Designing an antibody Fv against a phage portal protein from Dokdonia sinensis

Target: MTGYDSNTYVYKIVDGAGGVPRLLQEIILNPKLSLYMDSKQRFKAKTRTGNPLKIGNVKFVAKTTTIEPTLVPIWFSNIGASDYVTPLPSERDEIIQIFNDCQAVVLKYRNLEDENFYVPEFVRFYNKECY

Starting Fv, with heavy (HC) and light (LC) chains each numbered sequentially: VH: QVQLVQSGAEVKKPGSSVKVSCKASGYTFTKYPMHWVRQAPGQGLEWIGYIYLEADYTEYNQKFKDKATITADESTNTAYMELSSLRSEDTAVYYCARLTTKSNYWGQGTLVTVSS VL: DIQMTQSPSTLSASVGDRVTITCSASSSVYLLHWYQQKPGKAPKLLIYTIDRLASGVPARFSGSGSGTEFTLTISSLQPDDFATYYCHQRNFRSSTFGQGTKVEVK

Folding the sequences together gives this model.
Amino acid sequence: MTGYDSNTYVYKIVDGAGGVPRLLQEIILNPKLSLYMDSKQRFKAKTRTGNPLKIGNVKFVAKTTTIEPTLVPIWFSNIGASDYVTPLPSERDEIIQIFNDCQAVVLKYRNLEDENFYVPEFVRFYNKECY
Amino acid sequence: QVQLVQSGAEVKKPGSSVKVSCKASGYTFTKYPMHWVRQAPGQGLEWIGYIYLEADYTEYNQKFKDKATITADESTNTAYMELSSLRSEDTAVYYCARLTTKSNYWGQGTLVTVSS
Amino acid sequence: DIQMTQSPSTLSASVGDRVTITCSASSSVYLLHWYQQKPGKAPKLLIYTIDRLASGVPARFSGSGSGTEFTLTISSLQPDDFATYYCHQRNFRSSTFGQGTKVEVK
Repeated sequence: MTGYDSNTYVYKIVDGAGGVPRLLQEIILNPKLSLYMDSKQRFKAKTRTGNPLKIGNVKFVAKTTTIEPTLVPIWFSNIGASDYVTPLPSERDEIIQIFNDCQAVVLKYRNLEDENFYVPEFVRFYNKECY
Repeated sequence: QVQLVQSGAEVKKPGSSVKVSCKASGYTFTKYPMHWVRQAPGQGLEWIGYIYLEADYTEYNQKFKDKATITADESTNTAYMELSSLRSEDTAVYYCARLTTKSNYWGQGTLVTVSS
Repeated sequence: DIQMTQSPSTLSASVGDRVTITCSASSSVYLLHWYQQKPGKAPKLLIYTIDRLASGVPARFSGSGSGTEFTLTISSLQPDDFATYYCHQRNFRSSTFGQGTKVEVK
């Protein structure tokens, strides 16, 4: 049974960031590989097309553009219960580069399509199948 | 559309410091690590480190840990690399670069010359 | 850290030649890239992830290999191909370039 408490936050020290604690959300705790998250907002333009409006013989279509926030996860990891974490990339090929000493990782992920890659799923796989 | 524009060439005396800038445009500056790479005259490429603002993280080649300081200013989309205690062997072209798996963007390079 | 060794250091060739450059890594590499650099210019990405051609790069360039041994091949050398070539490994914690291979006119 997977844990559901994704609202637990802890202070961790990001390795190479001068020793300042950073508040991160606990995602997966495991002696092999633990996963933590911070979120960053990005703003994207989004355009919507309204229903056509006819005035006389002329047809009008309104377009509305808004700037909307999007939350992007920033992953951090460590081995075991260390107070230190490092960033973990979100891209499949960069993950393979880091973990290619585990043959199970290479076999599972080398041909996986990028849109099907998800960091928390990877970390669960790693903890189950590597060492 | 992605552009990296670096500050101009510098001539420095041994023992001084230099700060090279790299202004980025055409993408979300904080989303990607900004790398620094040097090339001494007639020599190969040598990675110095990167800054990754989204993660508030800086990574260095061990060789440069006590030589280089990499910083950035989000408000101006500008990365900086400072070299301290300059020596003649620090004479090189210094590049900033956004290096991803499928695409690379490089600054034009900044020549730093260290001579007495 | 992963050490990258290229061979040869210098290669003399003529237009039309098939050129082969090799790169050895001290440990297994997945993100292996090849760059072309001309004097006074920044490096240009040719091949990413061992064998994938970068955008705008002519099809005469190809990459191959796995594990610790990799090859860049130019099937029929053109005048524009006289340059220095670098292999490169990158991960989130380090980046290493090979020492370079200069391809020059015979």

All structures and binding changes here come from computer predictions for each variant, and none is measured.

1. HC E54G with LC R90Y/F92Y/R93H is likely to be very detrimental to binding relative to the starting design. The mutant cannot be placed reliably on the target, so its contacts are unknown. It gives up two salt bridges, HC E54 to target R42 and LC R90 to target E94, and alters LC F92, which lies against target P87 and P89. No single change can be blamed, and the start remains the incumbent.

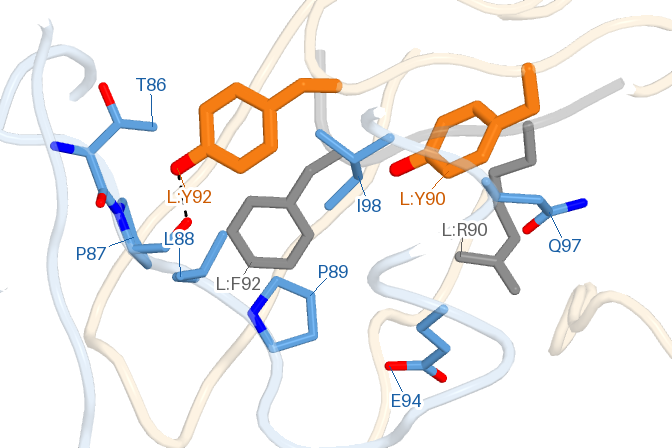
LC F92Y and R90Y near target P87, P89 and E94, with old side chains gray, new ones orange and target residues blue. These views use one predicted model apiece and draw its polar contacts as dashes; only those that persist from model to model count as bonds in the text.

2. HC Y52I is a predicted improvement and becomes the incumbent. The tyrosine in CDR-H2 has no consistent partner, whereas isoleucine just reaches target P87. A nonpolar side chain may suit that proline, but so faint a contact explains little, particularly as HC E54 loses target K40. HC K31 also leaves target R42, possibly easing repulsion, although LC R52 approaches the similarly positive target R110.

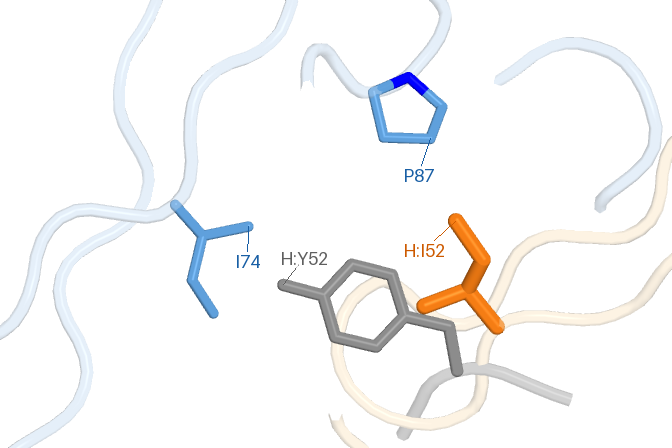
HC Y52I with target I74 and P87.

3. With LC V29T, binding is expected to fall sharply below the incumbent's. The CDR-L1 valine grazes target N100, and the similarly sized but polar threonine grazes target Q97 and N100. Elsewhere, HC Y57 loses contact with target D15. These small differences do not account for the drop. Valine stays.

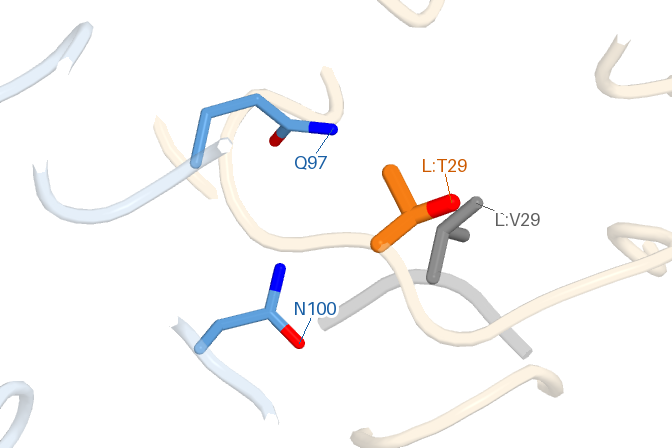
LC V29T near target Q97 and N100, with the old binder superimposed on the new pose.

4. Under HC T101L with LC D51E/R52K/N91S, predicted affinity moves steeply downward, and no reliable pose emerges. In the incumbent, HC T101 in CDR-H3 hydrogen-bonds to target E94 and the backbone of target D93. LC D51 forms a salt bridge with target R110, and LC R52 hydrogen-bonds to target N111. Leucine has no hydroxyl, and the CDR-L2 changes keep charge but alter reach. Any of these could matter, and none of the four is kept.

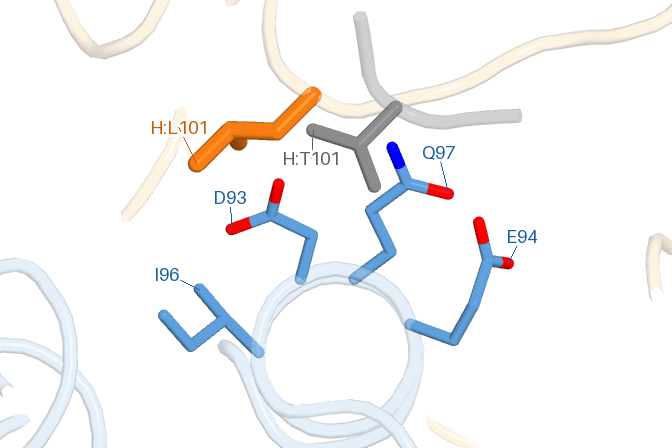
HC T101L with target D93, E94, I96 and Q97.

5. HC I52W is likely beneficial for binding and takes over as the incumbent. Where isoleucine only brushes target P87, tryptophan lies across target P87, L88 and P89. Aromatic rings stack well against prolines, and the broad indole probably covers a patch that neither isoleucine nor the original tyrosine fills. The gain comes even though HC Y57 loses target D15 and HC K31 returns to target R42.

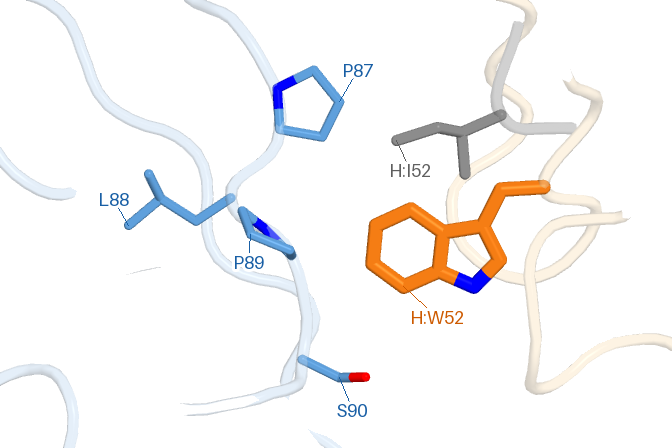
HC I52W with target P87, L88, P89 and S90.

6. LC V29T, now alongside HC W52, shows essentially no predicted difference from the incumbent. Both side chains skim target Q97 and N100, and the mutant loses the salt bridge between HC D56 and target R22. The same change was very costly in mutant 3, so its effect seems to depend on the rest of the design. Threonine helps in neither setting, and valine stays.

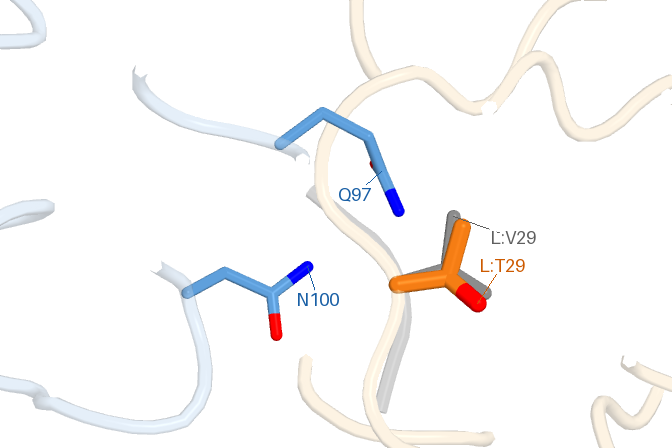
LC V29T with target Q97 and N100.

7. With HC T28D, binding is expected to stay about level with the incumbent. The CDR-H1 threonine makes no lasting contact, while aspartate forms a salt bridge with target R42. Meanwhile, HC K31 leaves that arginine and HC E54 leaves target K40. The exchanges may cancel, or an exposed ion pair may be worth little against the competition from water. The change is not adopted.

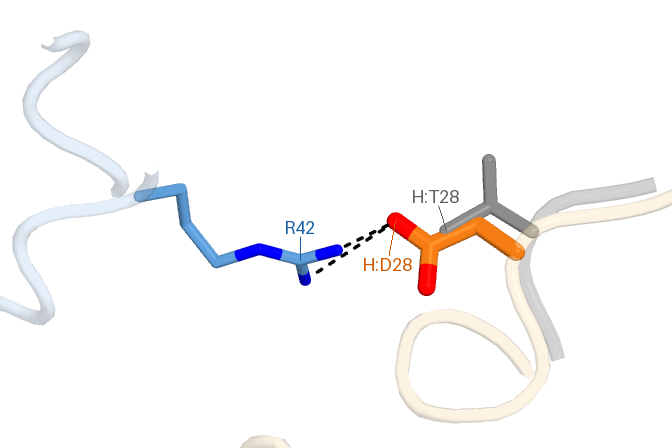
HC T28D with target R42.

8. Under HC T101K, computed affinity moves downward, so threonine is retained. In the incumbent it hydrogen-bonds to target E91 through both backbone and side chain and rests against target D93. Lysine gains salt bridges to target D93 and D114, but forfeits the E91 bonds and brings its charge near target R92. LC Y30 also loses target N100. A short hydrogen-bonding side chain seems to fit better here than a long charged one.

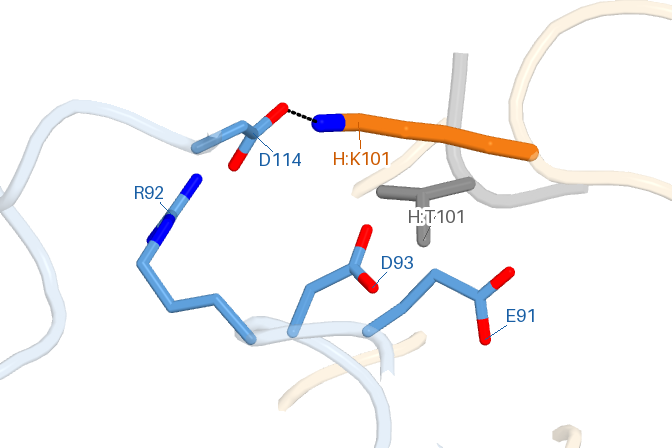
HC T101K with target E91, R92, D93 and D114.

9. HC T28D/E54L with LC Q89T/F92Y is likely beneficial, and all four changes enter the incumbent. HC L54 trades the glutamate's contacts with target K40 and R42 for a hydrophobic fit against target V72 and I74. Target R42 finds new partners, a hydrogen bond from HC T30 and a salt bridge from framework HC E74, while HC D28 only grazes it. LC Y92 in CDR-L3 keeps target P89 and I98 and exchanges target P87 and L88 for I79 and T86. LC 89 remains marginal at target Q97, and LC T49 gains a hydrogen bond to target D93. Better nonpolar packing with R42 still satisfied is a plausible explanation, but the credit belongs to the set.

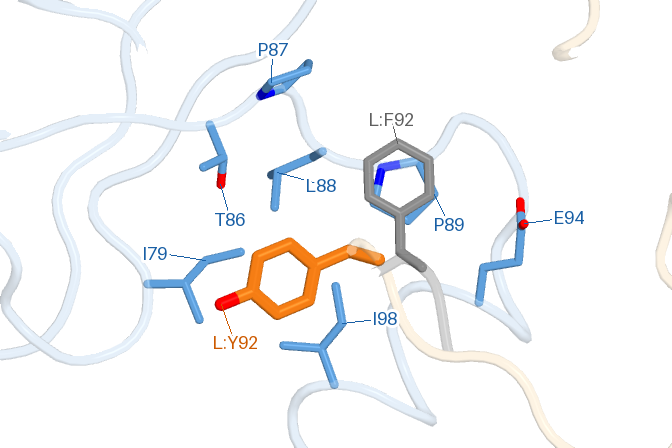
LC F92Y with target I79, T86, P87, L88, P89 and I98.

10. HC Y57I is a predicted regression from the incumbent and is dropped. The CDR-H2 tyrosine spans target V14 and P87, while isoleucine keeps P87 but meets target A17 in place of V14. The flat ring probably bridges these two stretches of the target better than a short branched chain can.

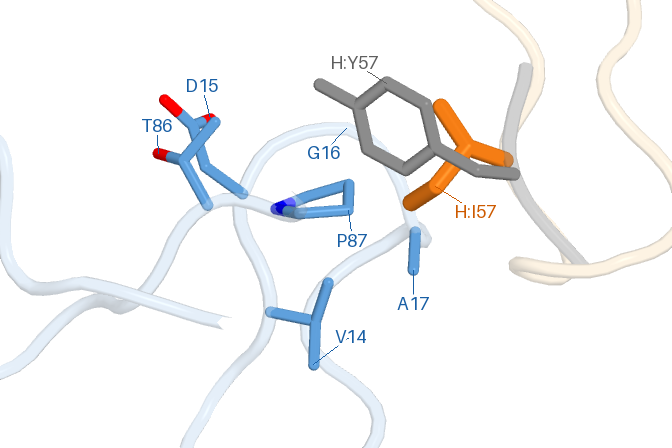
HC Y57I with target V14, A17 and P87.

11. With HC A55L and LC D51G/R90H/Y92F, binding is expected to decrease greatly. HC 55 loses its backbone hydrogen bond to target R22, and LC 51 its slight contact with target R110. LC H90 replaces the arginine's salt bridges to target E91 and E94 with a backbone hydrogen bond to target N100. LC F92 retains only target I98, and HC W52 and L54 both lose packing. Such widespread losses suggest a shifted pose, with no one change isolated as the cause. The incumbent stands.

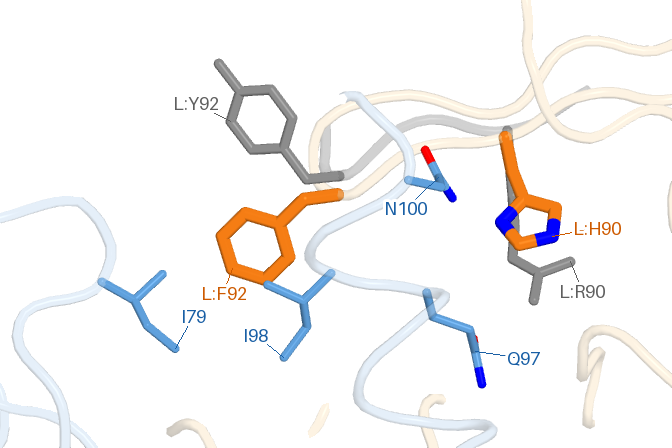
LC Y92F and R90H near target I79, Q97, I98 and N100, with the old binder superimposed on the new pose.

12. Under LC Y30W, predicted affinity hardly moves. The CDR-L1 tyrosine already covers target D93, I96, Q97, N100, V106 and R110, with hydrogen bonds to D93 and Q97. Tryptophan preserves these and adds target Y109, but LC T49 and R52 lose their bonds to target D93, which may offset the gain. Either ring appears to fit, and tyrosine stays.

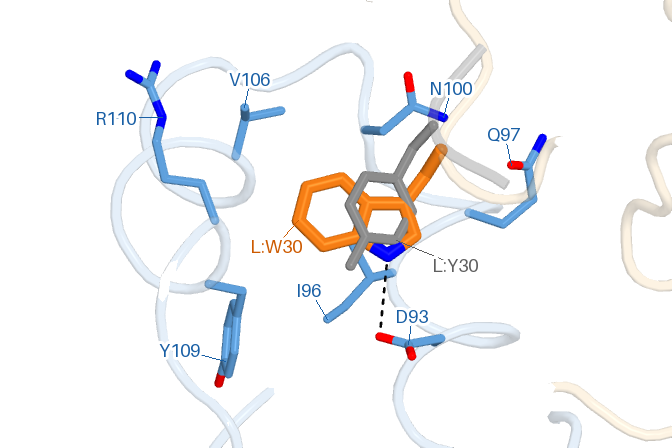
LC Y30W with target D93, I96, Q97, V106, Y109 and R110.

13. LC R52H is likely neutral for binding and is not carried forward. The CDR-L2 arginine forms a salt bridge with target D93 and hydrogen-bonds to the backbone of target R110, but sits near the positive target R92. Histidine makes no lasting contact, and LC T49 also loses D93. Relief of repulsion, plus new packing of HC L54 against target R42 and LC R93 against target T86, may balance the losses.

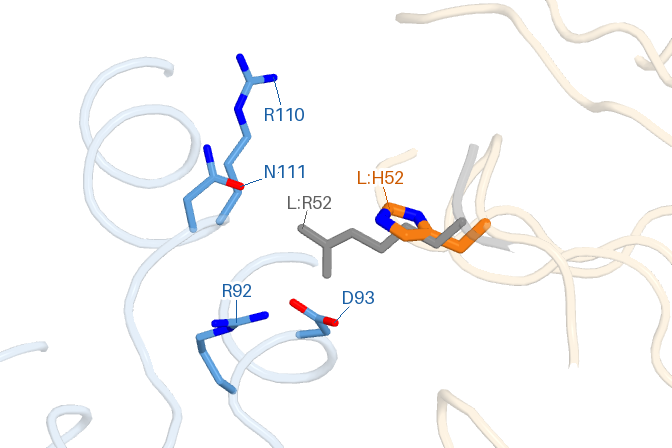
LC R52H with target R92, D93, R110 and N111.

14. LC L31K is a large predicted regression, so leucine stays. It nestles against target D93, E94 and Q97, whereas lysine keeps only the D93 contact and the backbone hydrogen bond to Q97, forming no salt bridge with either acid. LC Y30 loses target R110 and its hydrogen bond to D93, and HC L54 loses target I74. The site apparently needs leucine's shape more than an opposite charge.

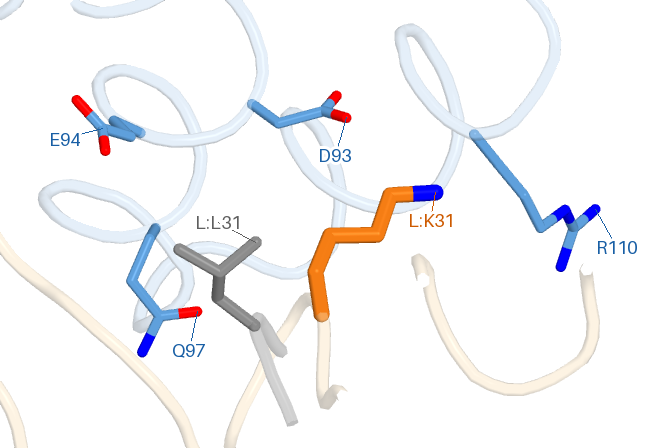
LC L31K with target D93, E94, Q97 and R110.

The best design overall is mutant 9, carrying HC T28D/Y52W/E54L and LC Q89T/F92Y relative to the start. It is predicted to bind far better than the starting Fv, with a confidently modelled interface.

Final sequence: VH: QVQLVQSGAEVKKPGSSVKVSCKASGYDFTKYPMHWVRQAPGQGLEWIGYIWLLADYTEYNQKFKDKATITADESTNTAYMELSSLRSEDTAVYYCARLTTKSNYWGQGTLVTVSS VL: DIQMTQSPSTLSASVGDRVTITCSASSSVYLLHWYQQKPGKAPKLLIYTIDRLASGVPARFSGSGSGTEFTLTISSLQPDDFATYYCHTRNYRSSTFGQGTKVEVK

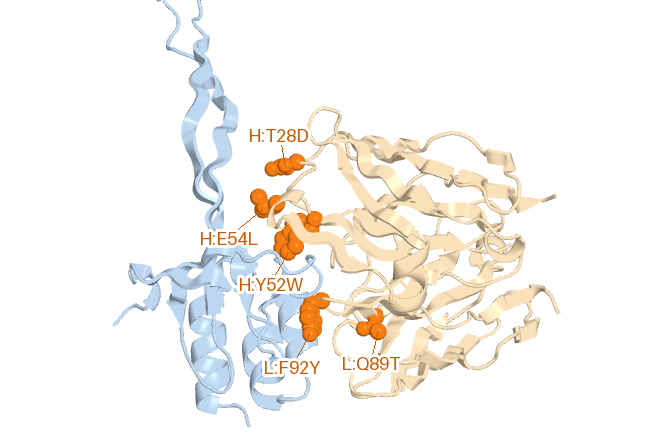
The whole final complex, with the target pale blue, the binder pale orange and side chains that differ from the start as orange spheres.

Against this target, the predictions favor broad rings around the P87–P89 loop: tryptophan at HC 52 and tyrosine at HC 57, each preferred to isoleucine. LC Y92 beside that loop and HC L54 against target V72 and I74 also fit, though they are supported only as part of a group. Along the target helix bearing D93 and Q97, the predictions favor a large aromatic at LC 30, leucine at LC 31 and a small hydrogen-bonding threonine at HC 101.

The favored design also pairs LC R90 with target E91 and E94, HC K102 with target D114, HC D56 with target R22, and HC T30 and E74 with target R42, though none of these is tested alone. HC 28 and LC 52 look tolerant. The predictions argue against lysine at LC 31 or HC 101, however inviting the nearby acids, and against threonine at LC 29. Both mutants that replace LC R90 also fare badly, albeit with other changes present, so keeping that arginine is the cautious choice.